Client: My target is the Stage 0 sporulation protein A homolog from Clostridia: MEIIICDDNLSERSLMVDYILKWASEKHLEIQINTCKDWMELAAALEGREWDIVIVSLDGVRGLDTASSAQPLSRRLIWISDLDFGVQAYRMCVSYFFMKPVSCQKMQRALECALKGQGTT

The starting binder is this nanobody: QVQLVESVGGLVQPGDSLRLSCAASGPEFSKHSVAWFRQVPGKEREFVSHISYTGSTKYADSVEGRFTISRDSAKRTVYLQMNTLAPEDTAAYYCAARISVGSTRLGPEDFQSWGQGTLVTVSS

The predicted pose of the binder on its target:
């Protein structure tokens, strides 16, 4: 399972990595996590190969712009923001959206919900 | 991204030992798994050894029993102890890193961060 995190906040990104590693170990999942800091790096990664989960955790309008651009290129997009973009996330059909701060419980819920998929026909 | 720097390699004789180190800088290194790869000119990079962020190890069949991978998290360094070196061990050695759980995919394409490489020559 291939996961990429786009976040330029190094402390926050480090915490997300910890939460995902713990979750994968508890679920006995084999995963790989890649990190990047901005849309330019994320776009290059999305072009280079397929990802099971794409996480965008950039603040403000940069996060909105990056999530909007990544959504059509992603199997499952998790969008994390400092602002309440819930309506935008709904309209974009992201796999999961939540507001910062990031916690282990929020991250685990997002991963589980994104992997179950949304039952739309 | 994590940045990796290998120690200086060297010229040694068959049967000698050599210890390579891979020093890391940058965020999240304590969460990275590290592998050593080697490349002979005109061939693809081949897997040598891997150590997970929790300390679990794996070796290519050609080096098992002769090489030992280890890590020192306090020094942010991974080591490759190479014993009983033979001419076929002559190659450029690279350390590579990724954040992962599991060790079933160990190809060069599965790693995002690479050192510049260091030459090890085992003369006859």
């Amino acid at each position: 399972m291939e996961i990429i995190i786009c976040d330029d906040n190094l402390s926050e990104r480090s915490l997300m990595v910890d939460y995902i590693l713990k979750w994968a170990s508890e679920k006995h999942l084999e995963i790989q996590i890649n990190t990047c800091k901005d849309w330019m790096e994320l776009a290059a990664a999305l072009e280079g190969r397929e990802w099971d989960i794409v996480i965008v955790s950039l603040d403000g309008v940069r996060g909105l712009d990056t999530a909007s651009s990544a959504q059509p290129l992603s199997r499952r997009l998790i969008w994390i923001s400092d602002l309440d973009f819930g309506v935008q996330a709904y309209r974009m059909c992201v796999s999961y959206f939540f507001m910062k701060p990031v916690s282990c419980q929020k991250m685990q819920r997002a991963l589980e919900c994104a992997l179950k998929g949304q039952g739309t026909t | 991204q994590v940045q990796l720097v290998e120690s200086v390699g060297g010229l040694v004789q068959p049967g000698d030992s050599l210890r390579l180190s891979c020093a890391a800088s940058g965020p999240e290194f304590s969460k990275h798994s590290v592998a050593w790869f080697r490349q002979v000119p005109g061939k693809e990079r081949e897997f040598v050894s891997h150590i997970s962020y929790t300390g679990s190890t794996k070796y290519a069949d050609s080096v098992e029993g002769r090489f030992t991978i280890s890590r020192d998290s306090a020094k942010r360094t991974v080591y490759l102890q190479m014993n009983t070196l033979a001419p076929e061990d002559t190659a450029a050695y690279y350390c590579a890193a990724r954040i992962s759980v599991g060790s079933t995919r160990l190809g060069p394409e599965d790693f995002q961060s690479w050192g510049q490489g260091t030459l090890v020559t085992v003369s006859s």

Where do they meet?

Consultant: On a helix and the neighbouring strand edge of the target. With each chain numbered sequentially, the binder's CDR1 loop faces the helix, where Glu28 and Lys31 form salt bridges with target Arg13 and Asp18. In CDR3, Ile99 and Val101 hydrogen-bond backbone to backbone with target Ile33 and Ile31, while their side chains cover a hydrophobic patch around target Leu21. Binder Arg105 pairs with target Glu2. All structures and binding effects here are computed, not measured.

Client: Call the best design so far the template. What does p.Thr104Ser in CDR3 do to it?

Consultant: The predicted effect is positive, and this variant becomes the template. Thr104 only grazes target Glu30, whereas serine hydrogen-bonds to it, perhaps because its hydroxyl turns more freely here. Binder Gln1 also gains a hydrogen bond to target Thr35 and binder Val101 reaches target Ala24, although binder Glu28 leaves target Ser14.

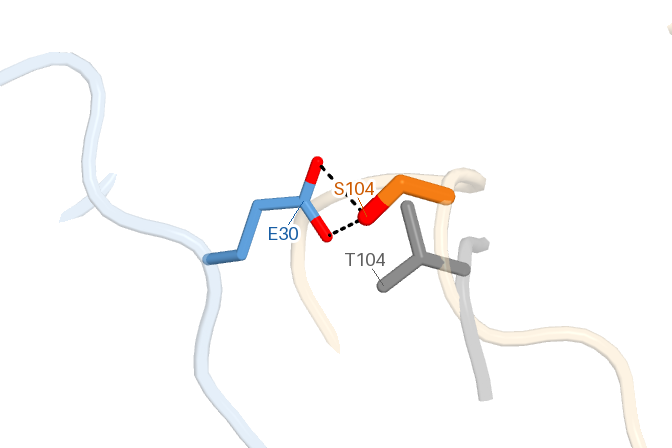
The p.Thr104Ser substitution beside target Glu30, with the old side chain gray, the new one orange and the target blue. The close-ups each come from a single predicted structure, whose polar contacts are dashed; the description keeps to bonds found in a majority of the models.

Client: What about p.Glu28Gly, in CDR1?

Consultant: It is predicted to bind far more weakly, with no reliable placement on the target. Glycine removes the carboxylate that pairs with target Arg13 and probably loosens the loop too. Either could account for the loss.

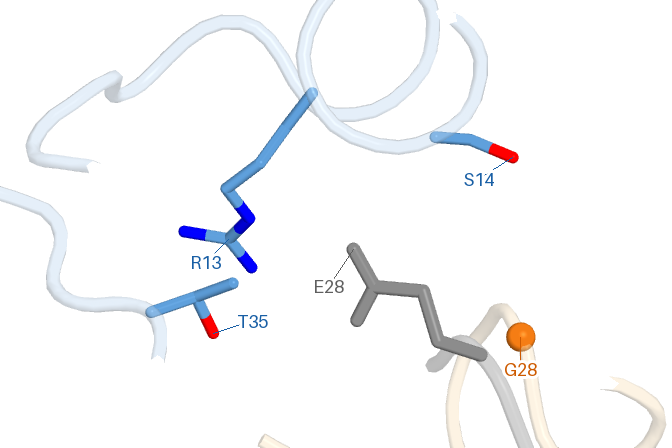
The p.Glu28Gly substitution with target Arg13, Ser14 and Thr35.

Client: And p.Gly102Ser, in CDR3?

Consultant: The predicted effect is strongly negative. Gly102 only brushes target Glu30, yet with serine no dependable binding geometry emerges. The loop may need a backbone shape or a close fit that glycine allows most easily.

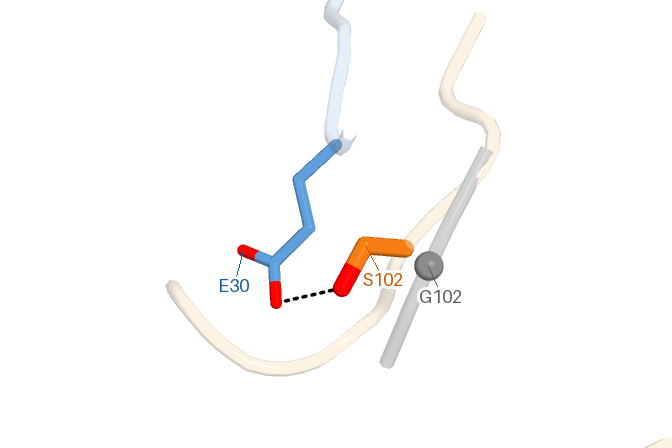
The p.Gly102Ser substitution next to target Glu30.

Client: How does p.Ser100Val fare in the same loop?

Consultant: Predicted binding is essentially unchanged, so the template keeps serine. Either side chain rests against target Gln32. Elsewhere, gains and losses may offset each other: binder Arg105 gains a salt bridge with target Glu30, for instance, while binder Tyr53 loses contact with target Leu21.

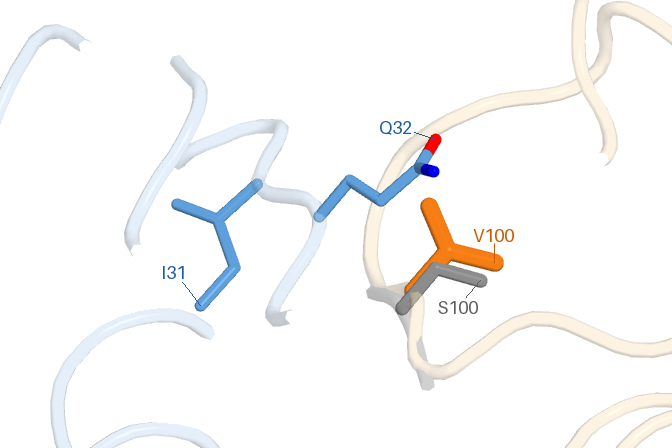
The p.Ser100Val substitution with target Ile31 and Gln32.

Client: The next step returns to binder position 104 with p.Ser104Glu. What happens?

Consultant: The modelled interface deteriorates. Serine's hydrogen bond to target Glu30 gives way to a carboxylate lying against another carboxylate, and the like charges probably repel. Binder Gln1 also loses its hydrogen bonding to target Thr35.

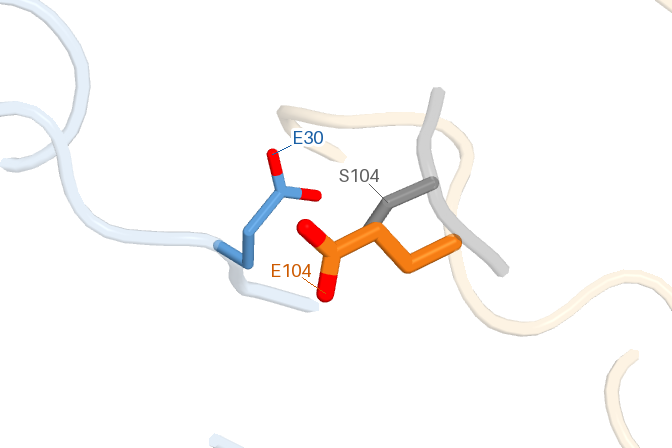
The p.Ser104Glu substitution beside target Glu30.

Client: What comes of p.Arg98Ser, near the start of CDR3?

Consultant: That variant is predicted to bind worse. The long arginine lies against target Gln32, which serine hardly reaches. Binder Gln112 picks up contacts with target Gln32 and Asn34, but binder Val101 comes off target Leu21 and binder Gln1 off target Thr35. Arginine may therefore help seat the loop as a whole.

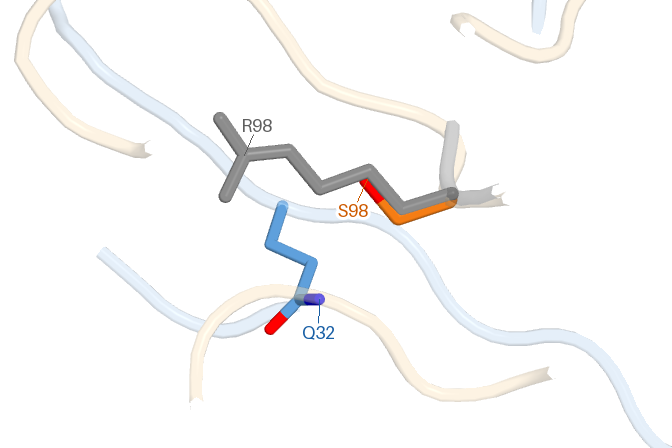
The p.Arg98Ser substitution near target Gln32.

Client: Suppose CDR2 and CDR3 change together, with p.Tyr53Pro/p.Val101Thr?

Consultant: The pair is predicted to bind far worse, and no trustworthy complex forms in the model. In the template, both binder residues touch target Leu21, and Val101 also meets target Ala24 and Ile31. Proline removes an aromatic ring and constrains the backbone, while threonine brings a hydroxyl to a nonpolar patch. This step cannot separate their effects.

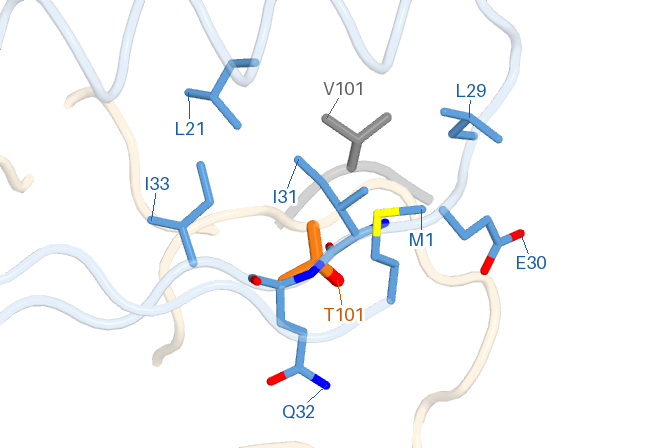
The p.Val101Thr substitution, laid onto the earlier design's pose, with target Leu21 and Leu29 through Ile33.

Client: What does p.Lys31Phe do in CDR1?

Consultant: It is predicted to bind more tightly, and it joins Ser104 in the template. Lysine offers hydrogen bonding to target Ser14 and a salt bridge with target Asp18. Phenylalanine gives those up and lies across target Ser14, Val17, Asp18 and Leu21. Covering this helix face with a broad ring apparently outweighs the lost polar contacts, which include those between binder Gln1 and target Thr35.

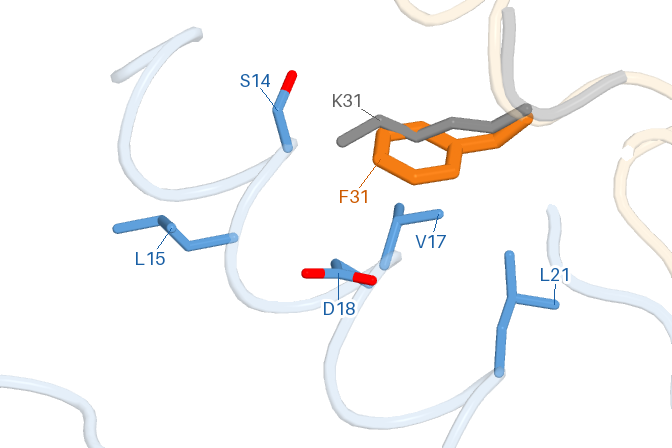
The p.Lys31Phe substitution with target Ser14, Val17, Asp18 and Leu21.

Client: And p.Phe31Ile at that same position?

Consultant: The modelled interface deteriorates sharply. Phenylalanine spans the target helix from Ser14 to Leu21, but the isoleucine variant cannot be placed with confidence. Hydrophobicity alone seems insufficient: a shorter side chain that branches next to the backbone may fit the helix, or its own loop, poorly.

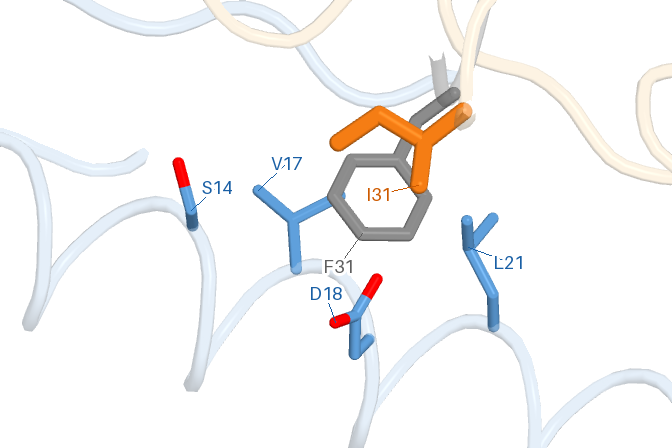
The p.Phe31Ile substitution with target Ser14, Val17, Asp18 and Leu21.

Client: How about p.Ser104Thr/p.Leu106Tyr, both in CDR3?

Consultant: The modelled interface improves, and both substitutions enter the template. The restored Thr104 keeps serine's hydrogen bonding to target Glu30 and adds packing against it, while binder Val101 loses target Ala24. Neither leucine nor tyrosine at binder position 106 touches the target consistently. Since serine beats threonine in the starting background, Tyr106 or Phe31 may alter how the loop sits, but neither substitution in this step can be credited alone.

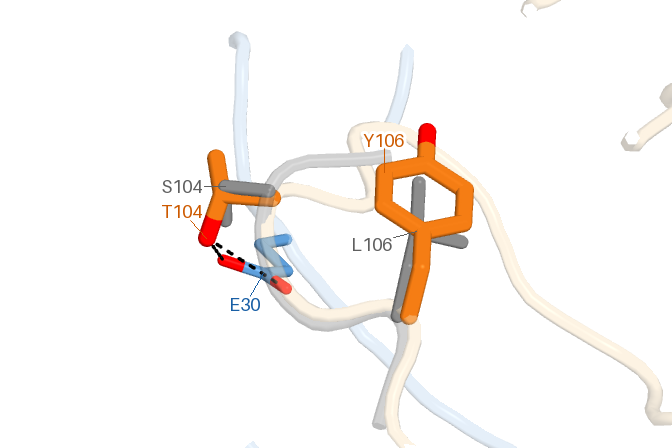
The p.Ser104Thr/p.Leu106Tyr substitutions with target Glu30.

Client: What is the effect of p.Arg105Asn, between those two?

Consultant: The predicted effect is about neutral, and arginine stays. The salt bridge with target Glu2 disappears, and asparagine merely skims target Glu30. That charge pair therefore looks dispensable, as salt bridges exposed to water often are.

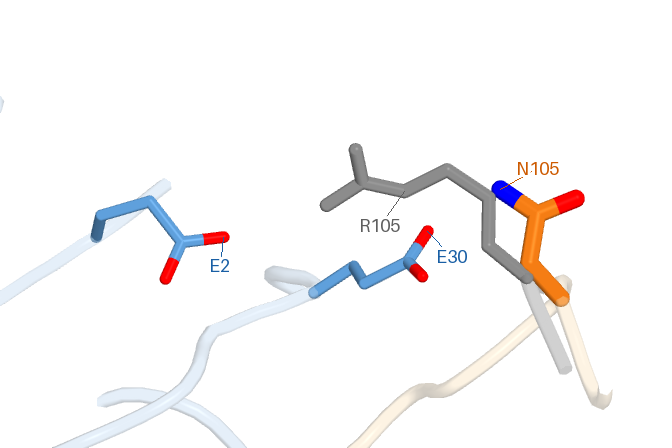
The p.Arg105Asn substitution with target Glu2 and Glu30.

Client: And p.Arg105Gly?

Consultant: This one is predicted to bind more weakly. Besides the bridge to target Glu2, it loses the hydrogen bonds from binder Thr104 to target Glu30 and from binder Asp110 to target Gln32. Because asparagine is tolerated, glycine's flexibility is a likelier cause than the missing charge.

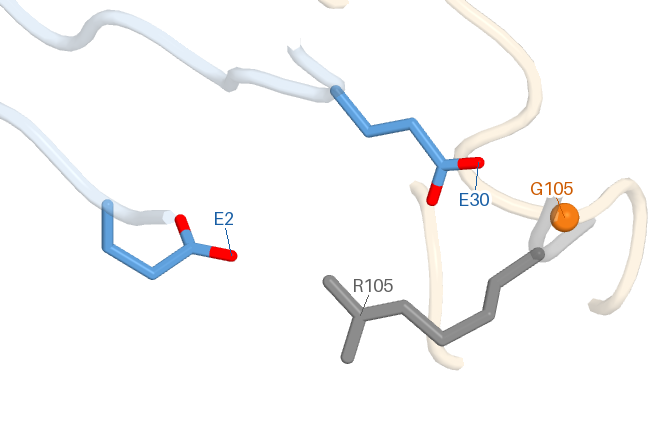
The p.Arg105Gly substitution with target Glu2 and Glu30.

Client: What follows from p.Phe31Met/p.Val101Tyr, in CDR1 and CDR3?

Consultant: The predicted effect is negative. Methionine touches the same target residues as phenylalanine, though without a rigid, flat face. Tyrosine keeps the backbone hydrogen bond to target Ile31, but its side chain meets target Ala24 and Ser25 instead of Leu21 and Ile31. It may be too large for valine's niche, although either substitution could be responsible.

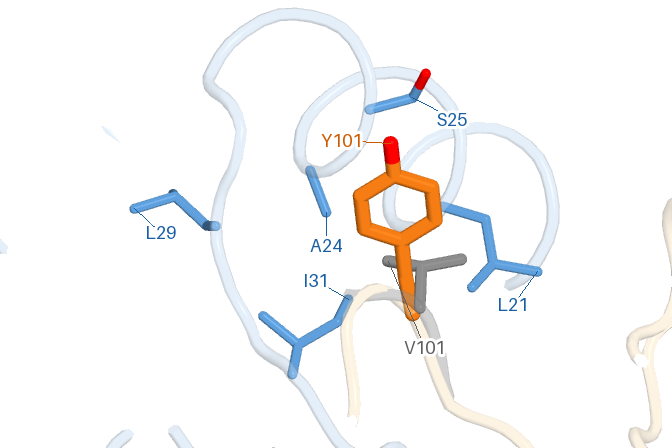
The p.Val101Tyr substitution with target Leu21, Ala24, Ser25 and Ile31.

Client: How does p.Ser100Arg in CDR3 compare with the template?

Consultant: It is predicted to bind worse. Arginine keeps serine's contact with target Gln32, adds a hydrogen bond there, and forms salt bridges with target Glu2 and Glu30. However, Glu30 trades its hydrogen bonding with binder Thr104 for contact with binder Ser103, and binder Glu28 slips off target Ser14. The rearrangement may cost more than the new charge pairs return.

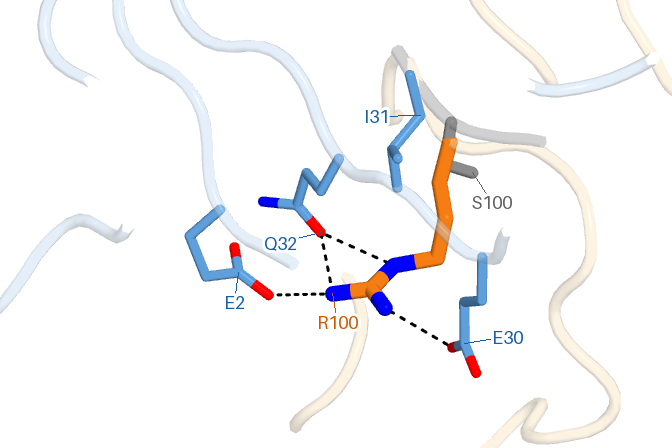
The p.Ser100Arg substitution with target Glu2, Glu30, Ile31 and Gln32.

Client: What about p.Gly102Ala, two residues along?

Consultant: The modelled interface deteriorates. Glycine scarcely meets target Leu29 and Glu30, while alanine sits against Glu30, so the contacts don't explain the decline. Taken with the serine result, it suggests that this part of the loop is best without a side chain.

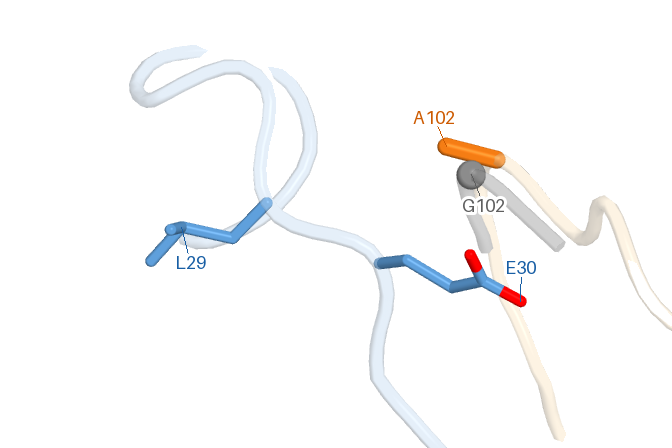
The p.Gly102Ala substitution beside target Leu29 and Glu30.

Client: And p.Pro27Trp/p.Ile99Leu, in CDR1 and CDR3?

Consultant: Together they are predicted to bind much more weakly. Proline makes only glancing contact with target Arg13, whereas tryptophan lies on target Leu10 and Ser11. Leucine keeps isoleucine's contacts with target Val17 and Ile33, including the backbone bond, but loses target Leu21, as does binder Phe31. Binder Thr104 also lets go of target Glu30, while binder Ser100, Val101 and Ser103 gain contacts. Uncovering target Leu21 is a plausible cause, but it cannot be assigned to either substitution.

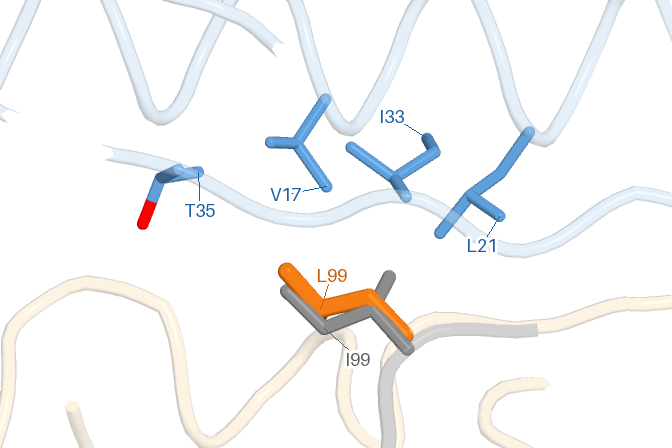
The p.Ile99Leu substitution with target Val17, Leu21, Ile33 and Thr35.

Client: Which design comes out best overall?

Consultant: The template carrying p.Lys31Phe/p.Leu106Tyr, with position 104 back at its original threonine. It is predicted to bind far better than the starting nanobody, and its interface is modelled with confidence. Its sequence is: QVQLVESVGGLVQPGDSLRLSCAASGPEFSFHSVAWFRQVPGKEREFVSHISYTGSTKYADSVEGRFTISRDSAKRTVYLQMNTLAPEDTAAYYCAARISVGSTRYGPEDFQSWGQGTLVTVSS

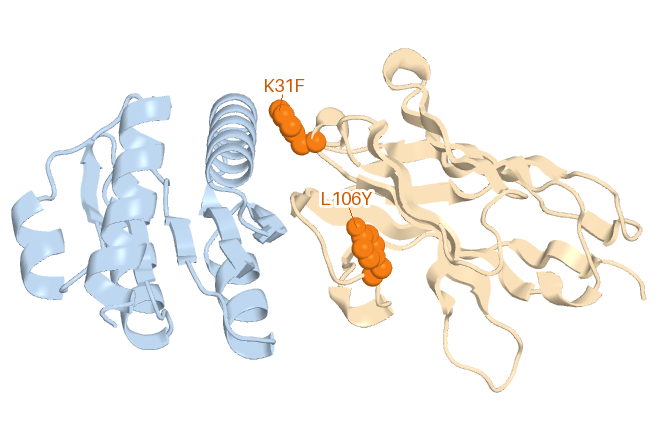
The whole final complex, with the target pale blue, the binder pale orange and the side chains changed by p.Lys31Phe/p.Leu106Tyr as orange spheres.

Client: So what does this target want from a binder?

Consultant: The predictions favor backbone pairing with the target strand at Ile31 and Ile33, combined with nonpolar cover over target Val17 and Leu21. Compact, branched Ile99 and Val101 in the binder do both jobs, and aromatic Phe31 and Tyr53 extend the cover. Around that core, they favor an acidic binder residue 28 facing target Arg13, a long Arg98 against target Gln32, glycine at 102, and a small hydroxyl side chain at 104 for target Glu30. Binder position 100 accepts serine or valine, and 105 accepts arginine or asparagine. Tyr106 belongs to the best design, though its own contribution is unresolved.

In the binder, the predictions argue against glycine at 28 or 105, isoleucine at 31, serine at 98, arginine at 100, even a small side chain at 102, and a negative charge at 104. Warnings about positions 27, 53, 99 and 101 are less certain, because those change only in pairs. Overall, they favor a close fit over target Leu21 and an undisturbed CDR3 above extra salt bridges.